Engineer: The target is bacterial FAD assembly factor SdhE: MSSKRKAILERYAWDRTQDEEELLIRAMMYHNPVELLMAFSREELKKTFLENLHRFDEKNLNFWKFALEVSDEEFNRYAEGNFRFGLRKFIG

The starting design is an 83-residue minibinder: MTHFARLARRLGFDIDELSPEELEAVLITFAYLLMNNEDFAREVLRREGASSPAELLRELRREFRRELRENHGIDKYNFLSRN

Computed backbone of the complex, before any changes:
């Protein structure tokens, strides 16, 4: 199981980054989602998803929202927060 | 026959032989295909008589939960409880 997680994340380390959160975000963007759901806890995937909504295109957002059972209220709350955070970073 | 059973059979699976984890994998695979493959979605919606991917997915999740309850003794399936 831990070797499976490592193998998946290493596929997305094209820039040799060792930031596992960044690698997981990339995997959620491009990897087979069933393999991710079998290799990573749903809590881990959900946290990564909600904290990084701006990284996902519309289709991927809709998919993970369904797969991780994110409510519209929860999704909108995090989407508003991510927008404000991103704006502050850009301006500041 | 349910939407779920019919669609699983198209993937080559008999739902009576699938574990809860395998049933979940089937549900997630269809969710991905319905949301990301326009040609697949159009054909499946037409054949199943559904007006939108969201409508069909709601039915598939309901049928999935019923399958777990009736044939696996699981009254609550928490997707977040598996690793």
């Amino acid at each position: 199981m831990s070797s499976k997680r490592k193998a998946i994340l290493e596929r997305y380390a094209w820039d040799r980054t060792q930031d596992e959160e960044e690698l997981l975000i990339r995997a959620m963007m491009y990897h087979n989602p069933v393999e991710l759901l079998m290799a990573f806890s749903r809590e881990e995937l959900k946290k990564t998803f909600l904290e990084n909504l701006h990284r996902f295109d519309e289709k991927n957002l809709n998919f993970w929202k369904f797969a991780l059972e994110v409510s519209d209220e929860e999704f909108n709350r995090y989407a508003e927060g991510n927008f404000r955070f991103g704006l502050r970073k850009f301006i500041g | 026959m349910t939407h779920f059973a019919r669609l699983a059979r198209r993937l080559g699976f008999d739902i009576d032989e699938l574990s809860p984890e395998e049933l979940e994998a089937v549900l997630i695979t269809f969710a991905y295909l319905l949301m990301n493959n326009e040609d697949f979605a159009r054909e499946v919606l037409r054949r199943e008589g559904a007006s939108s991917p969201a409508e069909l997915l709601r039915e598939l999740r309901r049928e999935f939960r019923r399958e777990l309850r009736e044939n696996h003794g699981i009254d609550k399936y928490n997707f977040l409880s598996r690793n």

How does it sit?

Analyst: All structures here are modeled, so every effect on binding is a prediction, not a measurement. The binder's helix 2 lays Leu27, Ile28, Ala31, Tyr32 and Met35 across a largely hydrophobic target patch that includes Val34, Leu37, Phe63 and Phe66. From helix 4, Leu57 and Arg61 also meet target Phe66. Binder Glu24 and Arg65 form salt bridges with target Arg42 and Glu69, respectively.

Engineer: Call the best design so far the parent. Can the Y32D/L57F variant out-bind it?

Analyst: No, it is predicted to fall far short. Binder Tyr32 rests on target Pro33 and Phe63, and Leu57 on target Phe66. The variant has no reliable pose. Burying a charge or crowding Phe66 could each be responsible.

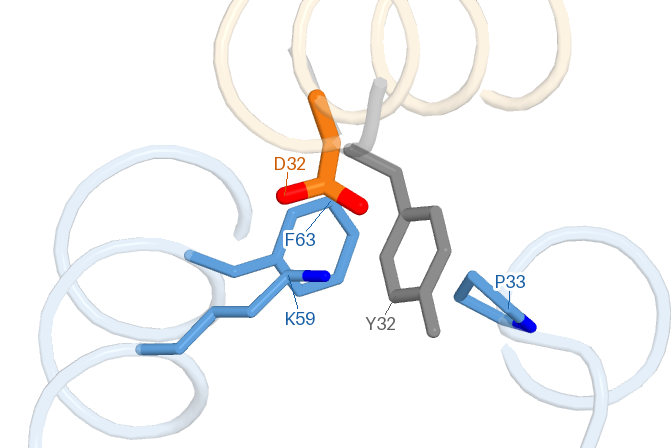
Y32D near target Pro33, Lys59 and Phe63, with the old side chain gray, the new one orange and target residues blue. The close-ups each come from a single predicted structure, whose polar contacts are dashed; the text follows the consensus of the predictions, so the two can differ.

Engineer: Is the I28V variant likely to gain or lose affinity?

Analyst: Likely to lose a great deal, by prediction. Binder Ile28 nestles among target Val34, Leu37, Phe63 and Ala67. Valine, one carbon smaller, may underfill that space, though the variant cannot be placed with confidence.

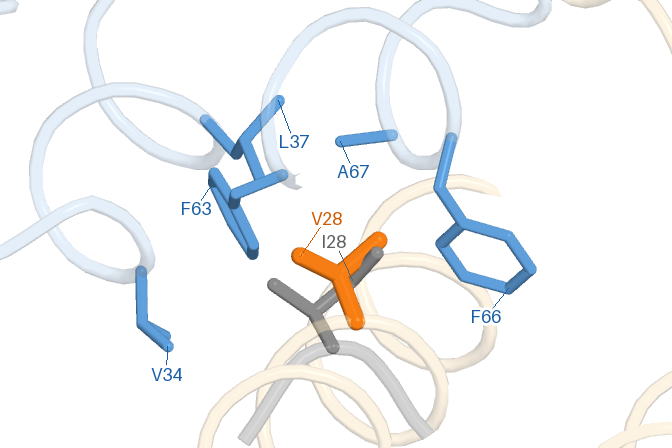
I28V among target Val34, Leu37, Phe63, Phe66 and Ala67.

Engineer: Does R61K weaken binding?

Analyst: Yes, sharply, in the model. Binder Arg61 lies against target Phe66 and hydrogen-bonds to its backbone. Lysine keeps the charge but yields no dependable pose, suggesting that arginine's flat, hydrogen-bonding tip matters.

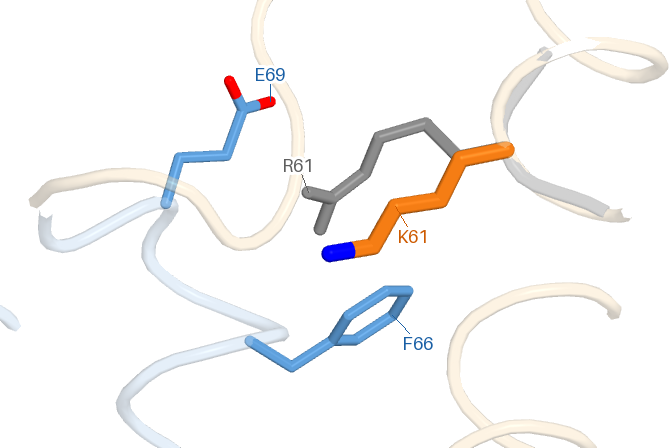
R61K, overlaid on the earlier pose, beside target Phe66 and Glu69.

Engineer: Can M35Y out-bind the parent?

Analyst: Yes, by a wide predicted margin, and it becomes the parent. Binder Met35 touches target Asn62, Phe63 and Phe66, while tyrosine keeps Asn62 and Phe63. The contacts alone don't explain the gain, but a rigid ring may fit Phe63 better than a flexible chain.

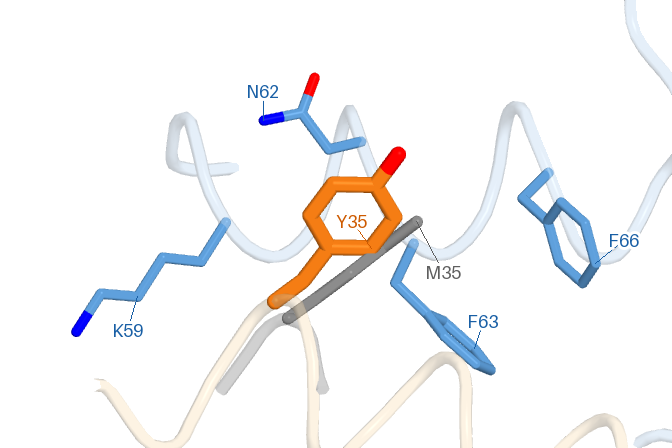
M35Y beside target Lys59, Asn62, Phe63 and Phe66.

Engineer: Should N83Y gain or lose affinity?

Analyst: Likely neither; predicted affinity holds. The binder's terminal Asn83 has no lasting target contact. Tyrosine reaches target Met1, and binder Ser81 gains a backbone hydrogen bond with target Leu37, without evident benefit. The edit is not kept.

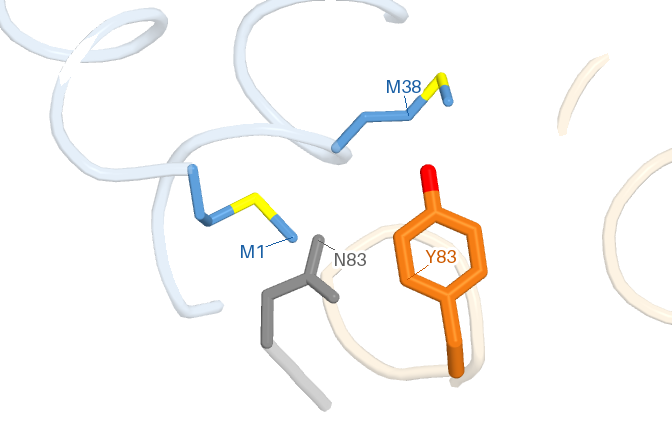
N83Y near target Met1 and Met38, with the old binder overlaid on the new pose.

Engineer: Does N36M/R82Q weaken binding?

Analyst: No, it strengthens predicted binding, and both edits join the parent. Binder Asn36 only grazes target Lys59, whereas the longer methionine lies against Lys59 and Asn60. Binder Ile28 also reaches target Pro33, and binder Glu38 forms a salt bridge with target Lys59. Loop position 82 has no steady partner either way, but neither edit is tested alone.

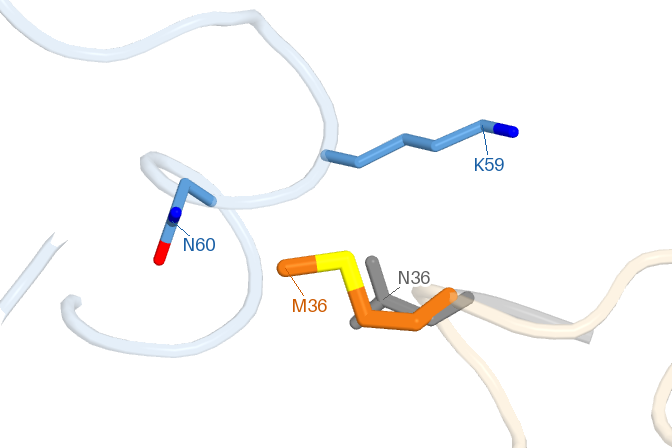
N36M beside target Lys59 and Asn60.

Engineer: Can L57I out-bind this parent?

Analyst: No, its computed binding falls far short. Both side chains touch target Phe66, and binder Ser81 even gains a hydrogen bond to the backbone of target Arg42, so contacts don't explain the loss. Isoleucine branches closer to the backbone, which may suit helix 4 poorly.

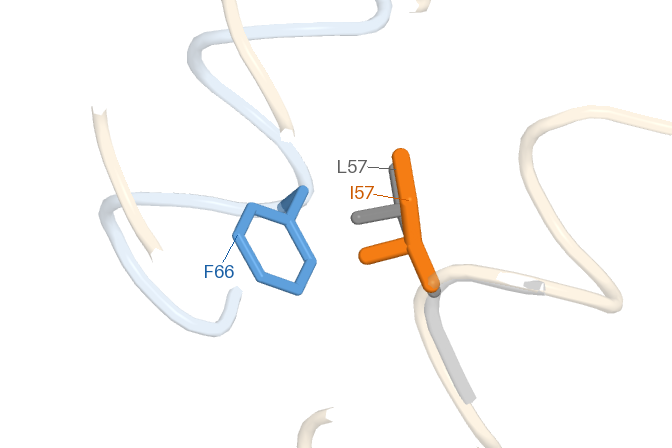
L57I beside target Phe66.

Engineer: Assess Y35E for a gain or loss of affinity.

Analyst: A loss is expected. Glutamate touches target Asn62 and Phe63 just as tyrosine does, but a charged group is probably a poor substitute for a ring beside that phenylalanine.

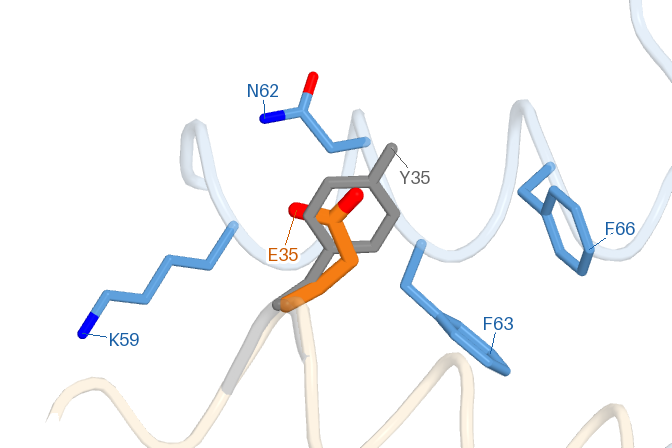
Y35E beside target Lys59, Asn62, Phe63 and Phe66.

Engineer: Does I28L/S81Q weaken binding?

Analyst: Yes, the model has it much weaker. Binder Leu28 keeps target Leu37 and Ala67 but loses Pro33, Val34 and Phe63, and binder Ala25 leaves target Val34. Loop position 81 stays unengaged, so leucine's different shape is the likelier cause, though it isn't isolated.

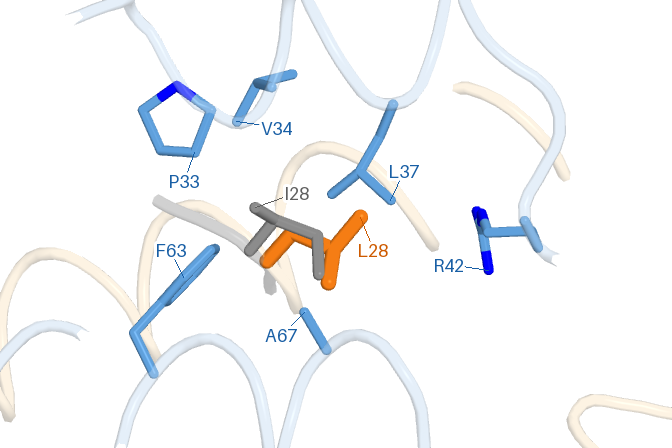
I28L among target Pro33, Val34, Leu37, Arg42, Phe63 and Ala67.

Engineer: Can R61A/L80F out-bind the parent?

Analyst: No, it is predicted to fall short. In the binder's tail, Phe80 keeps leucine's contact with target Leu37 and adds Met38. Binder Ala61 still touches target Phe66 but gives up the backbone hydrogen bond and the contact with target Glu69. Those losses may outweigh the added packing, although either edit could be at fault.

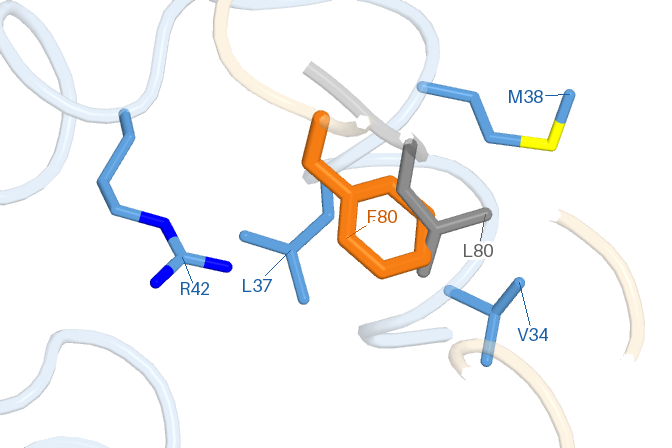
L80F near target Val34, Leu37, Met38 and Arg42.

Engineer: Is L27A likely to gain or lose affinity?

Analyst: It is expected to lose heavily. Binder Leu27 leans on target Phe66, while alanine makes no lasting contact, presumably leaving part of that ring uncovered.

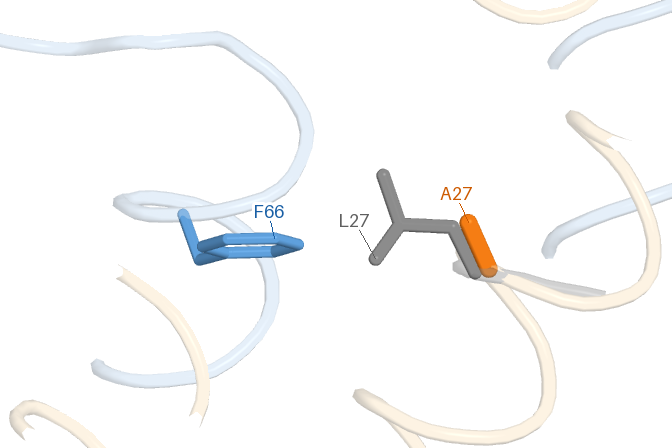
L27A beside target Phe66.

Engineer: Does F30I/S81G weaken binding?

Analyst: No, modeled binding strengthens, and both edits are carried forward. Unlike serine, binder Gly81 makes backbone-to-backbone hydrogen bonds with target Leu37 and Arg42. Binder Asn78 and the Leu80 backbone also gain hydrogen bonds, to target Glu69 and Arg42 respectively. Glycine's freedom may let the tail settle. Position 30, in helix 2, has no steady target contact before or after, but could contribute indirectly.

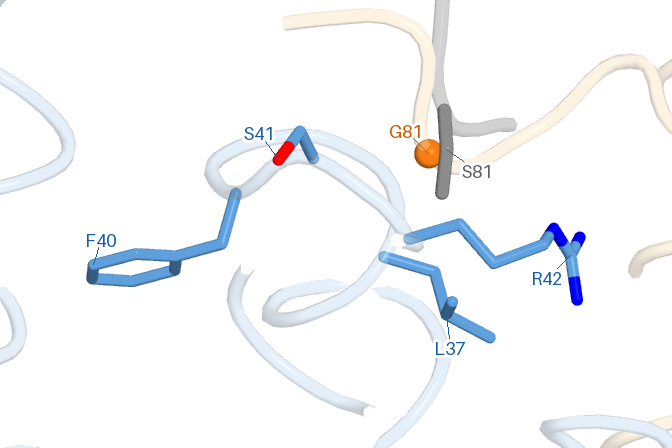
S81G near target Leu37, Phe40, Ser41 and Arg42.

Engineer: This round repeats Y35E. Can it out-bind the new parent?

Analyst: No, the prediction again falls short. Contacts with target Asn62 and Phe63 persist, which suggests that the chemistry of the contact matters more than merely making it.

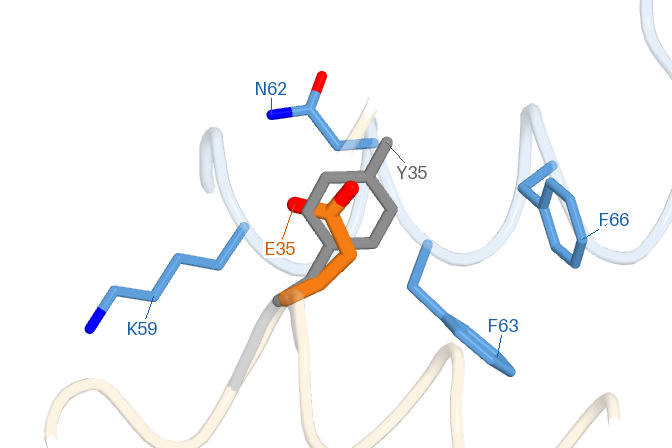
Y35E near target Lys59, Asn62, Phe63 and Phe66.

Engineer: Would I28A gain or lose affinity?

Analyst: A large loss is predicted. Alanine only brushes target Val34, Leu37 and Phe63, and misses Pro33 and Ala67. Binder Phe79 picks up target Ala67, but binder Glu24, Ala25 and Asn78 lose their links to target Arg42, Val34 and Glu69. Ile28 appears to anchor the wider interface.

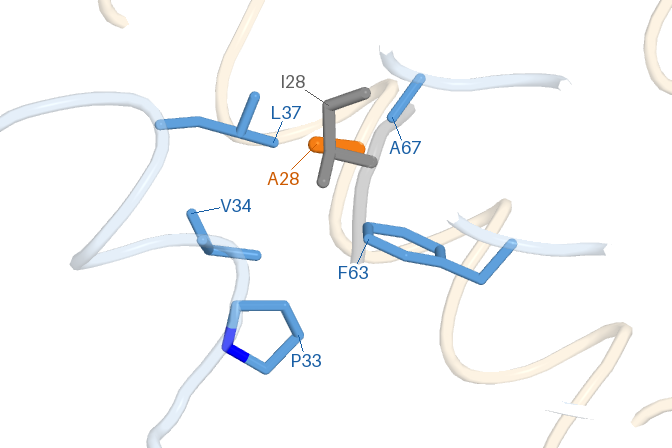
I28A among target Pro33, Val34, Leu37, Phe63 and Ala67.

Engineer: Does Y35I weaken binding?

Analyst: Yes, in the model it does. Isoleucine keeps target Asn62 and Phe63 and adds Lys59, but binder Ala31 leaves target Phe63, and the hydrogen bonds from binder Asn78 and Leu80 disappear. Hydrophobicity alone apparently cannot replace tyrosine.

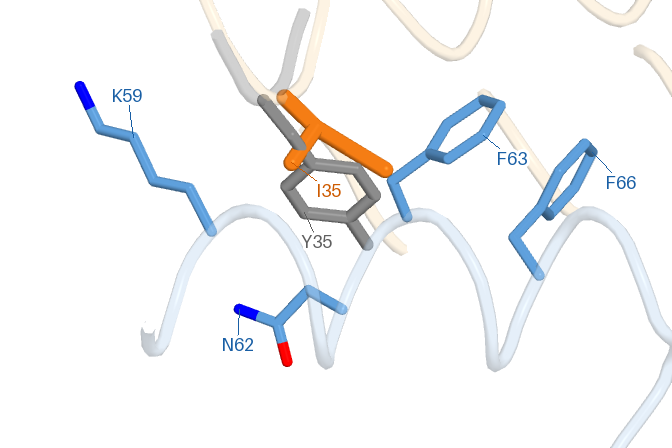
Y35I beside target Lys59, Asn62, Phe63 and Phe66.

Engineer: Can I28V/R61K out-bind the parent?

Analyst: No, it is computed to fall short. Binder Val28 loses target Pro33 and Ala67, while Lys61 gives up target Phe66 and forms a salt bridge with Glu69. In the tail, Asn78 loses target Arg42 and Glu69, and Leu80 shifts from target Leu37 to Glu69. Each edit hurts the starting design on its own, so both may contribute.

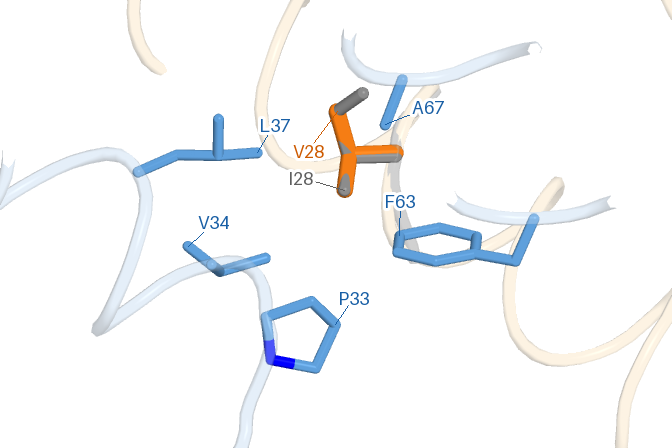
I28V among target Pro33, Val34, Leu37, Phe63 and Ala67.

Engineer: Assess whether A25F gains or loses affinity.

Analyst: It is expected to lose affinity. Phenylalanine touches target Val34 as alanine does, but binder Ile28, a helical turn away, loses target Pro33 and Val34, and binder Asn78 leaves target Arg42. The ring probably crowds a close fit.

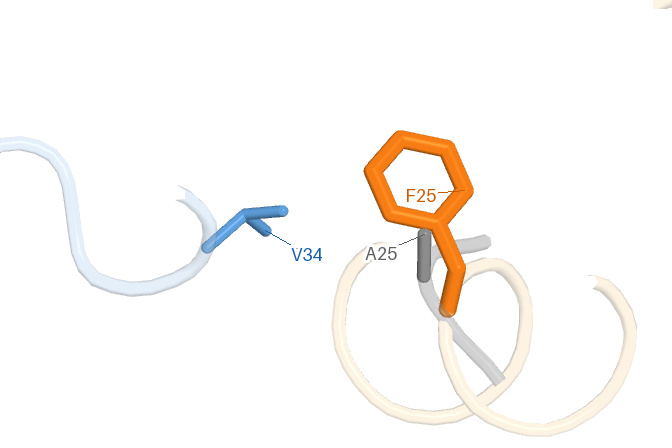
A25F beside target Val34.

Engineer: Does R61F weaken binding?

Analyst: Yes, predicted binding drops. Phenylalanine only skims target Phe66 and Glu69 and cannot donate arginine's hydrogen bond. Binder Arg65 also loses its salt bridge to target Glu69, and binder Asn83 its hydrogen bond to the backbone of target Met38.

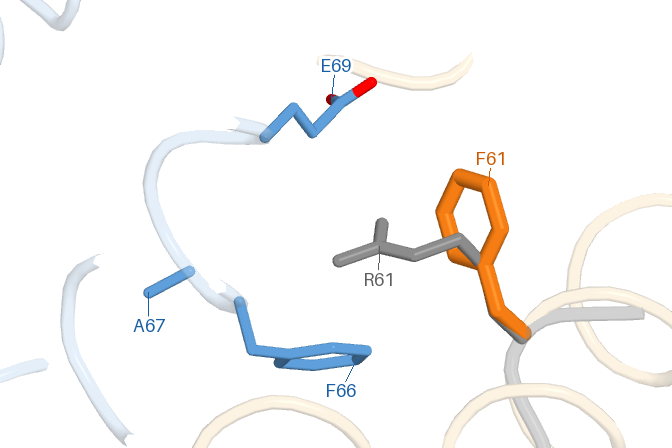
R61F near target Phe66, Ala67 and Glu69.

Engineer: Can L27D/Y32I out-bind the parent?

Analyst: No, it is predicted to fall far short, with no trustworthy pose. Aspartate puts a charge where binder Leu27 meets target Phe66, and isoleucine removes the ring that covers target Pro33 and Phe63. This round cannot separate the two effects.

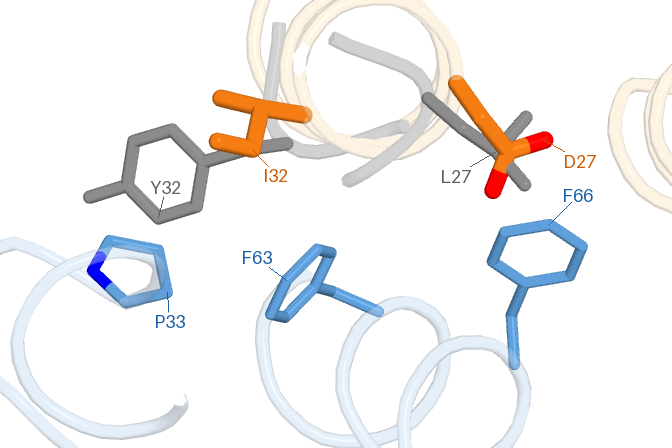
L27D/Y32I near target Pro33, Phe63 and Phe66.

Engineer: Which design is best overall?

Analyst: The one carrying F30I/M35Y/N36M/S81G/R82Q, which has a confidently modeled interface and is predicted to bind far better than the start: MTHFARLARRLGFDIDELSPEELEAVLITIAYLLYMNEDFAREVLRREGASSPAELLRELRREFRRELRENHGIDKYNFLGQN

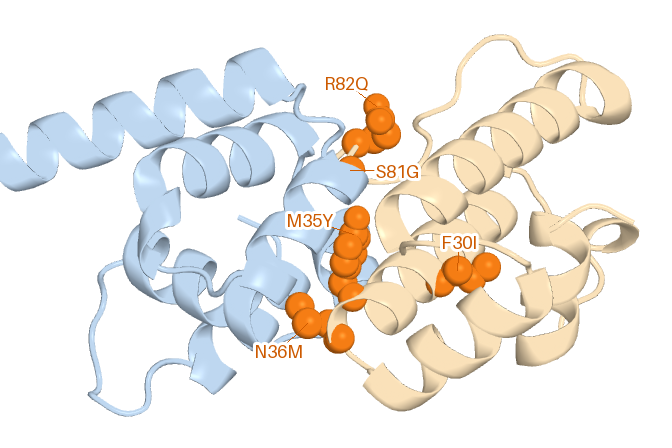
The final complex, with the target pale blue, the binder pale orange and side chains that differ from the start as orange spheres.

Engineer: What does this target want from a binder?

Analyst: The predictions favor closely fitted hydrophobic packing around target Phe63 and Phe66. On the binder, that means isoleucine at 28, leucines at 27 and 57, tyrosine at 35 and a small residue at 25. Tyr32 probably belongs too, though it changes only in pairs. Arginine is favored at 61, where it combines packing with a hydrogen bond to the target's backbone.

Around that core, binder Glu24, Glu38 and Arg65 meet opposite charges. Methionine at 36 and glycine at 81 look helpful, though each arrives with another edit. The predictions argue against shrinking or rebranching the core side chains, putting acids beside the target's aromatic rings, and adding bulk at binder position 25.